The target was a SLAP domain-containing protein from Ornithinibacillus, possibly a single domain of a longer chain. Its site combined a helical segment, several strands and their adjoining loops, offering aromatic and aliphatic surfaces flanked by charged side chains. The binder was a helical minibinder of 64 residues. Every structure and binding outcome here came from computation, with nothing measured.

Target sequence: MQRLIYEDAWARTISEKDRIIIENSFKNALPKGNSIEITLVRWDMNYKNELLLIALIHNYTKHDFPFIKRNLQYVHNGRIFAENTFTYPNLVVQARTSMPWTFIFPKGSYKENEEFDNGSIEIVDRA

Starting binder: MEEIDEKASGKELLDQLERELAKYPPDVAAPFQYNYVRTREEAEDNEEELRAFALRALRVLKEQ

Structure prediction before any mutation:
């Protein structure tokens, strides 16, 4: 059975309002048959003009998923509006576990004047 | 990390949090970035909420 697990800093700092939003996203997620899937929850911008994509990372496999050199694309209407390769050494998504996470896209890795709420996030593995 | 002034305003504590987050690697900072931005946007006029979040976040970050 899939579990919703929060990284420690997330668990200790998230508001109750946002916790409910995350729980609803987890409850409503429908696996599409992929091993790893990402559900976009929210987007925002920080003080350094970095794009924040807040998402739920679903590991539907029986193996832990380390987040090392994972290329992510935000795609809307068949077009890429943000792309970055992430290495988060402290982020290991356990087997059968969904975890919320913030993906920080640096300035220059996303198209400006876009709203990031109707597209999808894809992991584009490199061979 | 700078000492946490528990008598500072919510805005001053959030400004401190912003400066401290810049000192950490992205995977350490990422959990705080979302909640920082959300709080600054949604609780801008709610001093109690700003202070409560900022103090909690700074204390958690200090443990890193």
């Amino acid at each position: 059975m899939q579990r919703l697990i929060y990284e420690d800093a997330w668990a200790r700092t998230i508001s109750e309002k946002d916790r409910i939003i995350i729980e609803n996203s987890f409850k409503n997620a429908l696996p599409k048959g992929n091993s790893i899937e990402i559900t976009l929850v929210r987007w925002d911008m920080n003080y350094k003009n970095e794009l924040l994509l807040i998402a739920l990372i679903h590991n539907y496999t029986k193996h832990d998923f380390p987040f090392i050199k994972r290329n992510l694309q935000y795609v809307h209407n068949g077009r890429i509006f943000a792309e970055n390769t992430f290495t988060y050494p402290n982020l290991v998504v356990q087997a059968r576990t969904s975890m919320p996470w913030t993906f920080i896209f640096p300035k220059g890795s996303y198209k400006e004047n876009e709203e990031f709420d109707n597209g999808s996030i894809e992991i584009v593995d490199r061979a | 990390m700078e000492e946490i002034d528990e008598k500072a305003s919510g805005k001053e504590l959030l400004d401190q949090l912003e400066r401290e987050l810049a000192k950490y690697p992205p995977d350490v900072a990422a959990p705080f970035q979302y909640n920082y931005v959300r709080t600054r946007e949604e609780a801008e006029d709610n001093e109690e909420e700003l202070r409560a979040f900022a103090l909690r976040a700074l204390r958690v970050l200090k443990e890193q």

In the starting model, the binder's second helix formed most of the interface, while its first helix reached the target's Tyr47 and its third lay against the target's Ala9, Arg12 and Thr13. Each design was made from the current lead, initially this sequence, and compared with it. All mutations were in the binder.

The first design changed proline 31 to glutamate and tyrosine 36 to phenylalanine, and predicted affinity decreased sharply. Pro31 had rested against the target's Ala9, Trp10 and Trp101, and Tyr36 against its Tyr47. The variant could not be placed reliably. A charge on that nonpolar patch was plausibly costly, but the mutations were not separated.

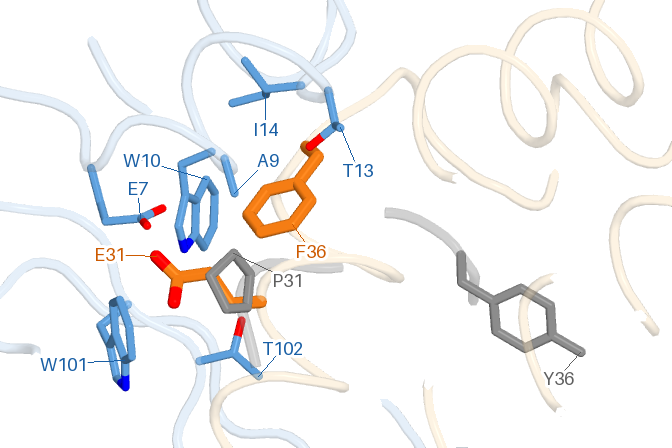
Proline 31 to glutamate and tyrosine 36 to phenylalanine, overlaid on the earlier pose, with old side chains gray, new ones orange and target residues, including Ala9, Trp10 and Trp101, blue. Throughout, dashed lines are the polar contacts of just the one model drawn; the text goes by what most predictions agree on, which may be fewer bonds.

Alanine 30 to tryptophan was predicted to bind far worse. The alanine had sat against the target's Trp101, and no dependable pose emerged with the indole, suggesting too little room for it.

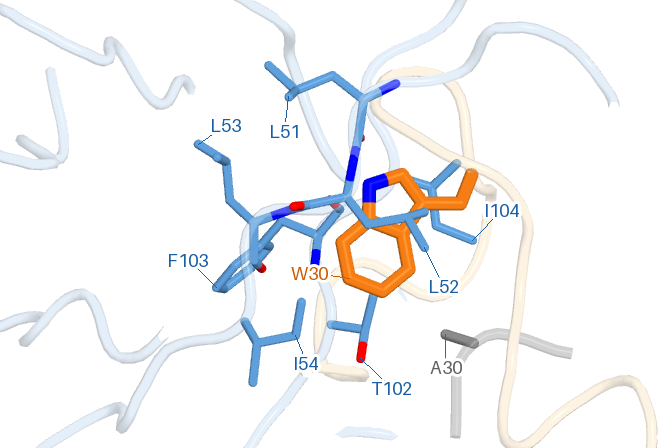
Alanine 30 to tryptophan, overlaid on the earlier pose near the target's Leu52, Thr102 and Ile104.

Alanine 29 to valine with phenylalanine 53 to arginine was superior by the score and became the current lead. Position 29, previously without stable contact, now grazed the target's Ile104, while position 53 traded a faint contact with target Thr13 for one with Ser15. Such marginal contacts explained little, and neither mutation could be credited alone.

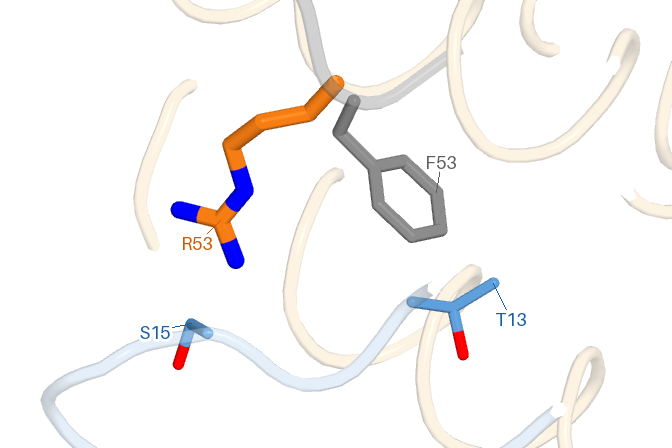
Phenylalanine 53 to arginine, with the target's Thr13 and Ser15.

Predicted affinity decreased with tyrosine 34 to aspartate. The tyrosine had lain against the target's Trp10, Asp18, Arg42 and Ile54, hydrogen bonding to Asp18. Aspartate formed a salt bridge with Arg42 but lost Trp10 and put a negative charge beside Asp18. The ion pair apparently could not replace a ring suited to both polar and nonpolar neighbours.

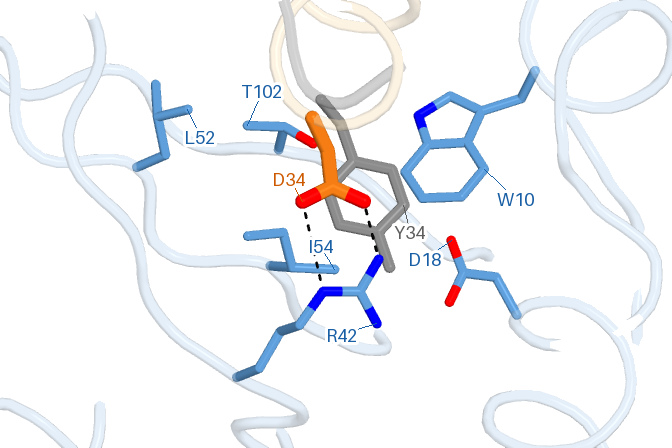
Tyrosine 34 to aspartate, with the target's Trp10, Asp18, Arg42 and Ile54.

Valine 60 to tyrosine with glutamine 64 to glutamate was predicted to weaken binding. Tyrosine kept valine's contacts with the target's Ala9, Arg12 and Thr13 and added a hydrogen bond to its Asp8, while position 64 lost a light touch on Ala9. Elsewhere, binder Tyr34 left target Arg42 and binder Tyr36 left target Tyr47, perhaps outweighing the new bond.

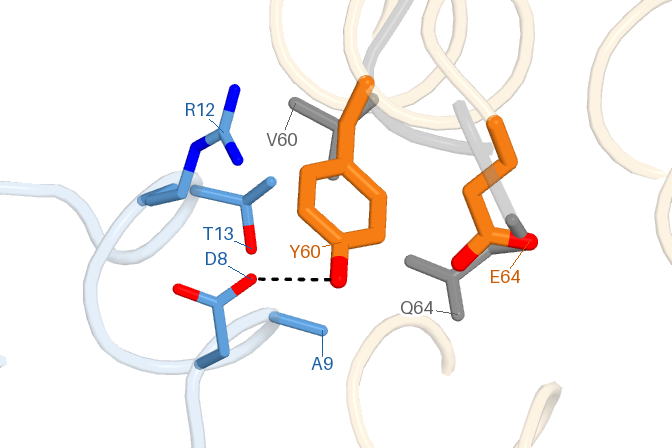
Valine 60 to tyrosine and glutamine 64 to glutamate, with the target's Asp8, Ala9, Arg12 and Thr13.

Glutamate 18 to lysine was inferior by the score. Both side chains lay against the target's Tyr47, but binder Tyr36 moved from Tyr47 to target Thr13, and binder Val37 left target Asp44 and Asn46. The cost may have come from this rearrangement.

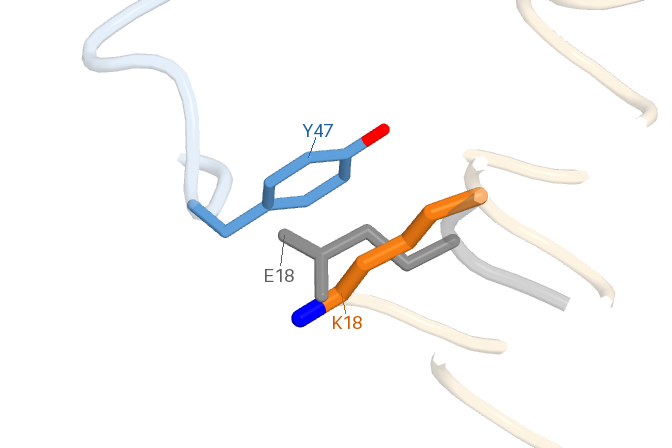
Glutamate 18 to lysine, with the target's Tyr47.

Alanine 30 to leucine with glutamate 63 to aspartate brought a large decrease in predicted affinity. Ala30 had met the target's Trp101 and Glu63 had paired with its Arg12, but the variant's placement was uncertain. Crowding at position 30 would agree with the tryptophan result, though the shorter acid may also have mattered.

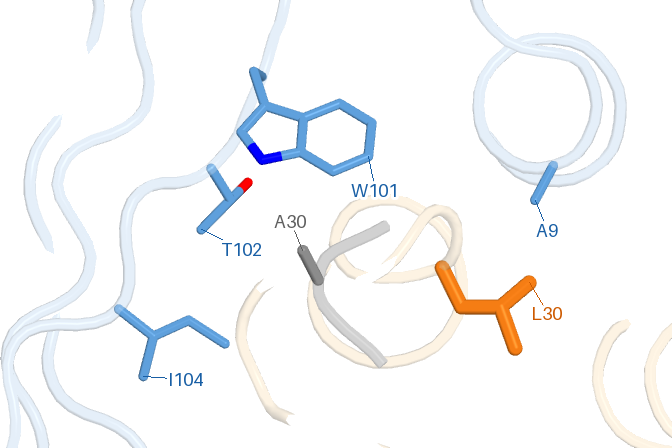
Alanine 30 to leucine, overlaid on the earlier pose near the target's Ala9, Trp101 and Ile104.

Proline 26 to aspartate was predicted to bind better and was carried forward. Proline had only brushed the target's Tyr88, whereas aspartate lay against its Ile104. Binder Glu41 also gained a salt bridge with target Arg42. An acid is no natural partner for isoleucine, so the benefit may have come from a small reseating of the second helix.

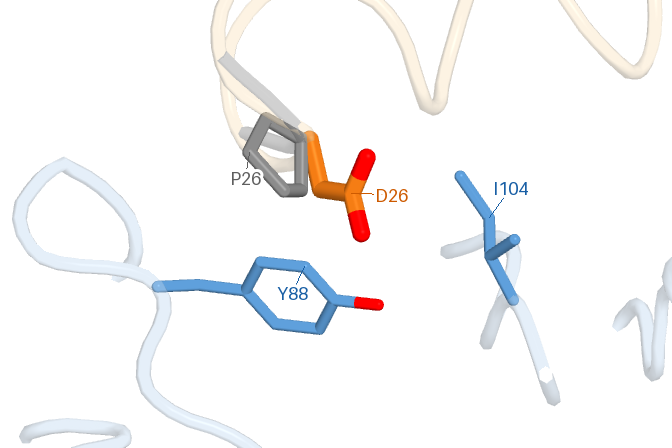
Proline 26 to aspartate, with the target's Tyr88 and Ile104.

Glutamate 18 to methionine with valine 60 to tyrosine was far inferior by the score. Methionine kept the contact with target Tyr47, and tyrosine again added a hydrogen bond to target Asp8. However, binder Asp26 left target Ile104, and binder Gln33 lost its hydrogen bond to Tyr47. Neither mutation could be blamed individually.

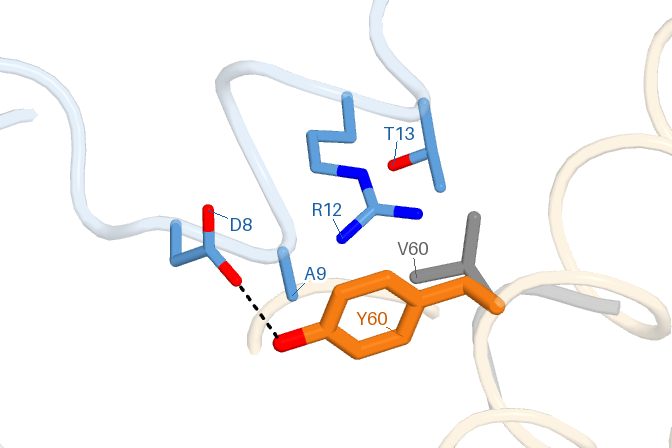
Valine 60 to tyrosine, with the target's Asp8, Ala9, Arg12 and Thr13.

Glutamate 18 to aspartate was predicted to weaken binding greatly. The shorter side chain still reached target Tyr47, but the same Asp26 and Gln33 interactions disappeared, and binder Val37 left target Leu52. Together with lysine and methionine, this suggested that glutamate's length and charge both helped position the binder.

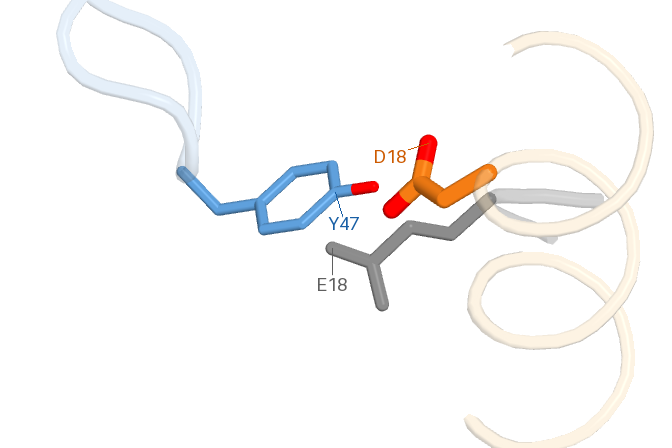
Glutamate 18 to aspartate, with the target's Tyr47.

With alanine 30 to leucine and glutamate 42 to lysine, predicted affinity fell steeply. The pose shifted, and neither new residue held a lasting contact, forfeiting Ala30's fit against target Trp101 and Glu42's salt bridge with target Lys17. Added bulk, charge reversal or both could have displaced the binder.

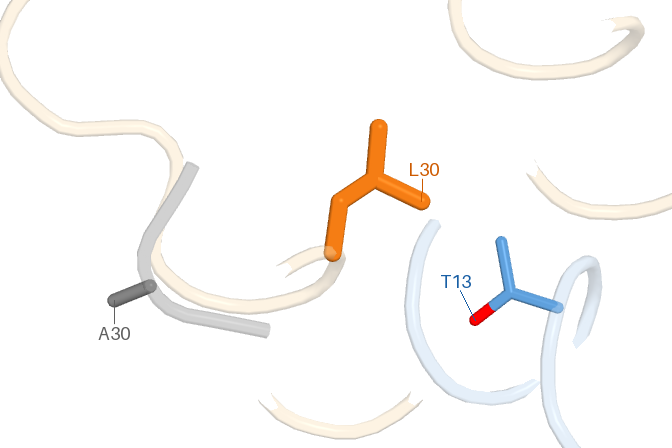
Alanine 30 to leucine, with the old binder overlaid on the new pose near the target's Thr13.

Tyrosine 36 to phenylalanine, on its own, was predicted to bind much worse. The ring stayed against target Tyr47, but binder Gln33 lost its hydrogen bond to that residue and binder Val37 left target Leu52. No hydrogen bond from the original hydroxyl to the target was seen in the current lead, leaving the size of the loss unexplained.

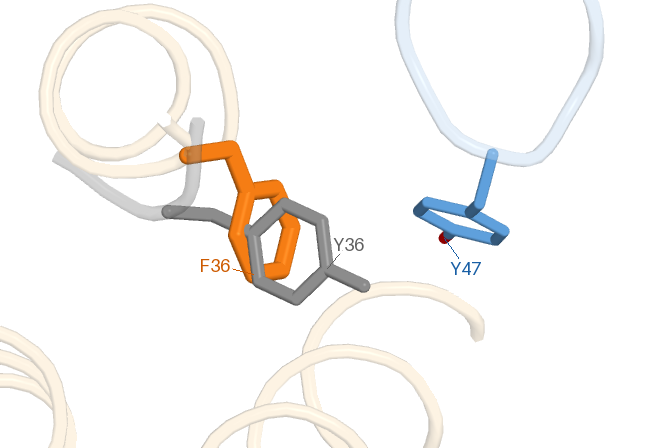
Tyrosine 36 to phenylalanine, with the target's Tyr47.

Proline 31 to glutamine was also far inferior by the score. Proline's contacts with the target's Ala9, Trp10 and Trp101 gave way to a model with no trustworthy pose. As with glutamate, a flexible polar chain seemed a poor substitute for a compact ring against tryptophans.

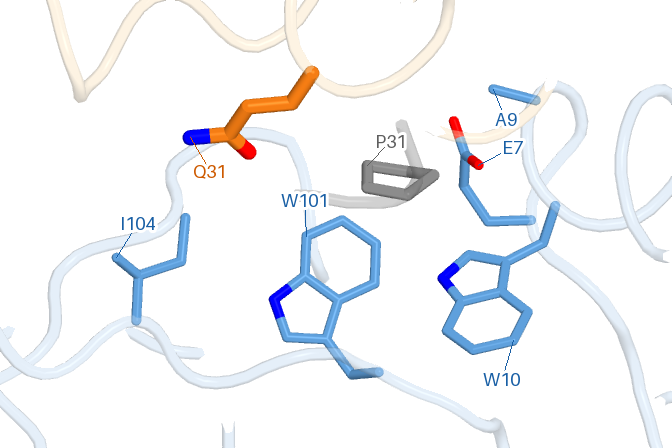
Proline 31 to glutamine, overlaid on the earlier pose near the target's Ala9, Trp10 and Trp101.

Glutamine 33 to alanine with tyrosine 36 to leucine left predicted affinity about level, and the current lead stayed. Alanine gave up hydrogen bonds to the target's Asn46 and Tyr47 while touching its Leu52 and Ile104, and leucine lost the ring's contact with Tyr47. Neither original side chain was therefore indispensable in the models, although the mutations may have compensated for each other.

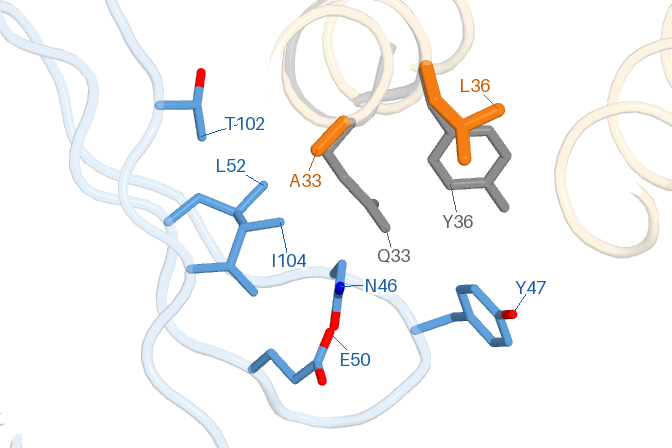
Glutamine 33 to alanine and tyrosine 36 to leucine, with the target's Asn46, Tyr47, Leu52 and Ile104.

Arginine 38 to valine was predicted to bind worse. Arginine had formed a salt bridge with the target's Asp18, despite lying near its positive Lys17 and Arg42. Valine scarcely reached Asp18 or Arg42, so the long side chain's interactions evidently outweighed the repulsion.

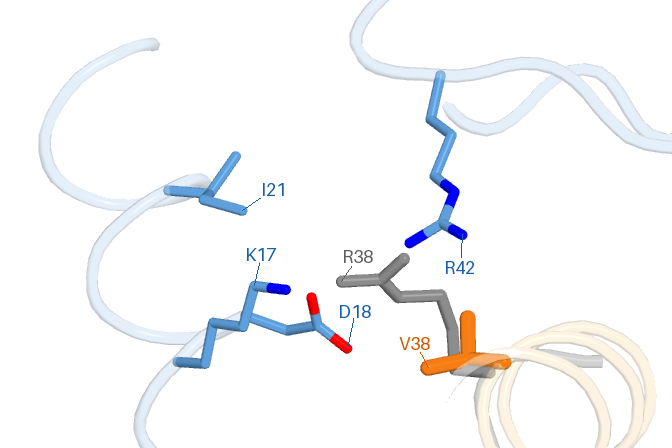
Arginine 38 to valine, with the target's Lys17, Asp18 and Arg42.

Asparagine 35 to alanine gave a large increase in predicted affinity and became the current lead. Alanine kept contact with target Thr13 but lost the hydrogen bond to its backbone. Binder Leu21 and Ala22 now reached target Tyr47, and binder Pro31 exchanged target Trp10 for Glu7. A small, helix-favoring residue may have let the binder settle more snugly.

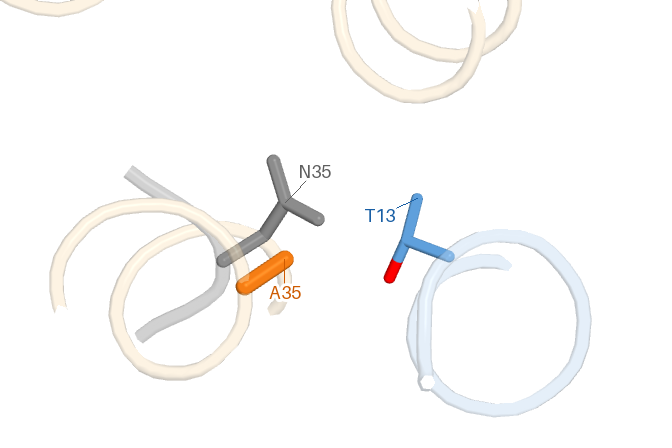
Asparagine 35 to alanine, with the target's Thr13.

Alanine 22 to leucine with aspartate 26 to valine was inferior by the score. Position 22 moved from target Tyr47 to Lys48, and position 26 from target Ile104 to Tyr88, shedding an unfavorable approach to target Glu50. Binder Leu21 also left Tyr47. The pair seemed to undo some of the newly gained fit.

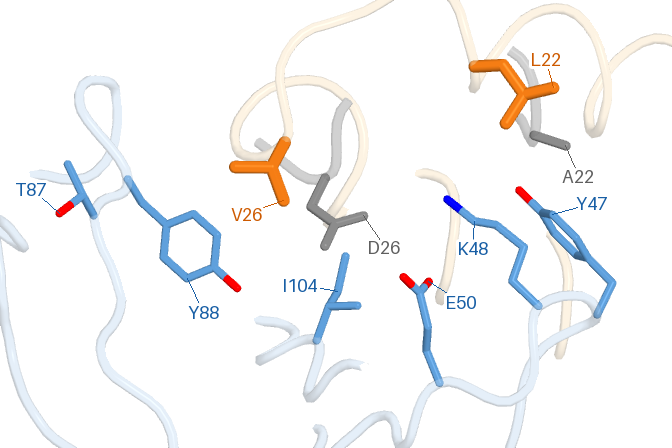
Alanine 22 to leucine and aspartate 26 to valine, with the target's Tyr47, Lys48, Tyr88 and Ile104.

Glutamate 63 to leucine was predicted to weaken binding. The salt bridge with target Arg12 vanished, and leucine found no consistent partner, suggesting that this position was useful for its charge.

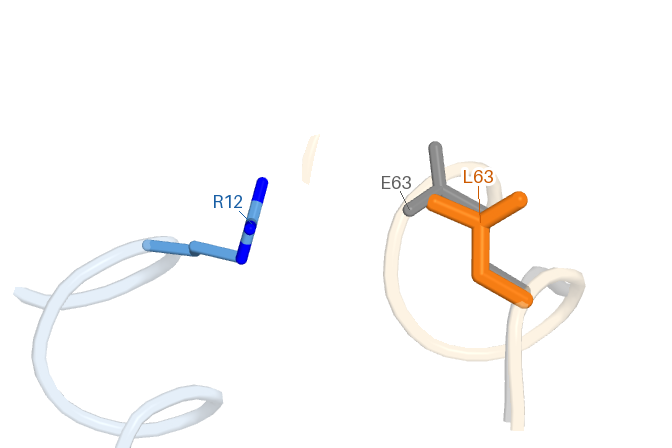
Glutamate 63 to leucine, with the target's Arg12.

The best design overall carried proline 26 to aspartate, alanine 29 to valine, asparagine 35 to alanine and phenylalanine 53 to arginine. It was predicted to bind far better than the start, with a confidently modelled interface.

Final binder: MEEIDEKASGKELLDQLERELAKYPDDVVAPFQYAYVRTREEAEDNEEELRARALRALRVLKEQ

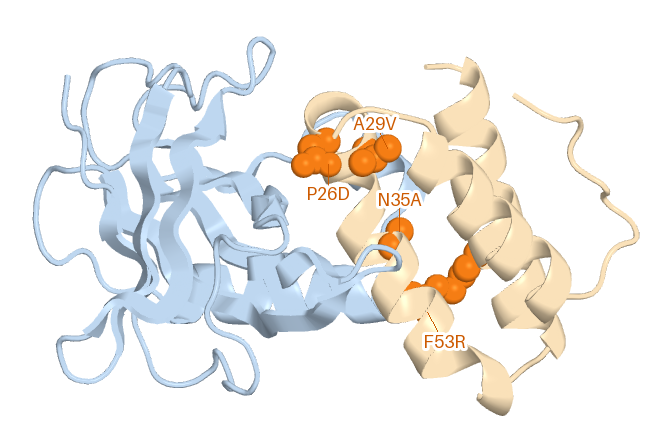
The final complex, with the target pale blue, the binder pale orange and side chains that differ from the start as orange spheres.

The predictions favored a second helix with compact residues at its tight contacts: Ala30 and Pro31 against target Trp101, and Ala35 against target Thr13. Binder Tyr34 supplied an aromatic ring and hydroxyl among the target's Trp10, Asp18, Arg42 and Ile54. Around target Tyr47, the models preferred Glu18, and Tyr36 over phenylalanine, with Leu21 and Ala22 alongside. Aspartate was favored over proline at binder position 26.

Complementary charges completed the modelled interface. Binder Arg38 paired with target Asp18 and binder Glu63 with target Arg12, and replacing either with a nonpolar residue lowered predicted affinity. Binder Arg40, Glu41 and Glu42 met target Asp44, Arg42 and Lys17, respectively, but were not tested alone. The predictions disfavored bulk at binder position 30, long polar chains at 31, an acid at 34 and every replacement tried at 18. Designs with tyrosine at 60 also fared worse, though it was never isolated. An extra hydrogen bond or salt bridge appeared to matter less than preserving the fit of the whole interface.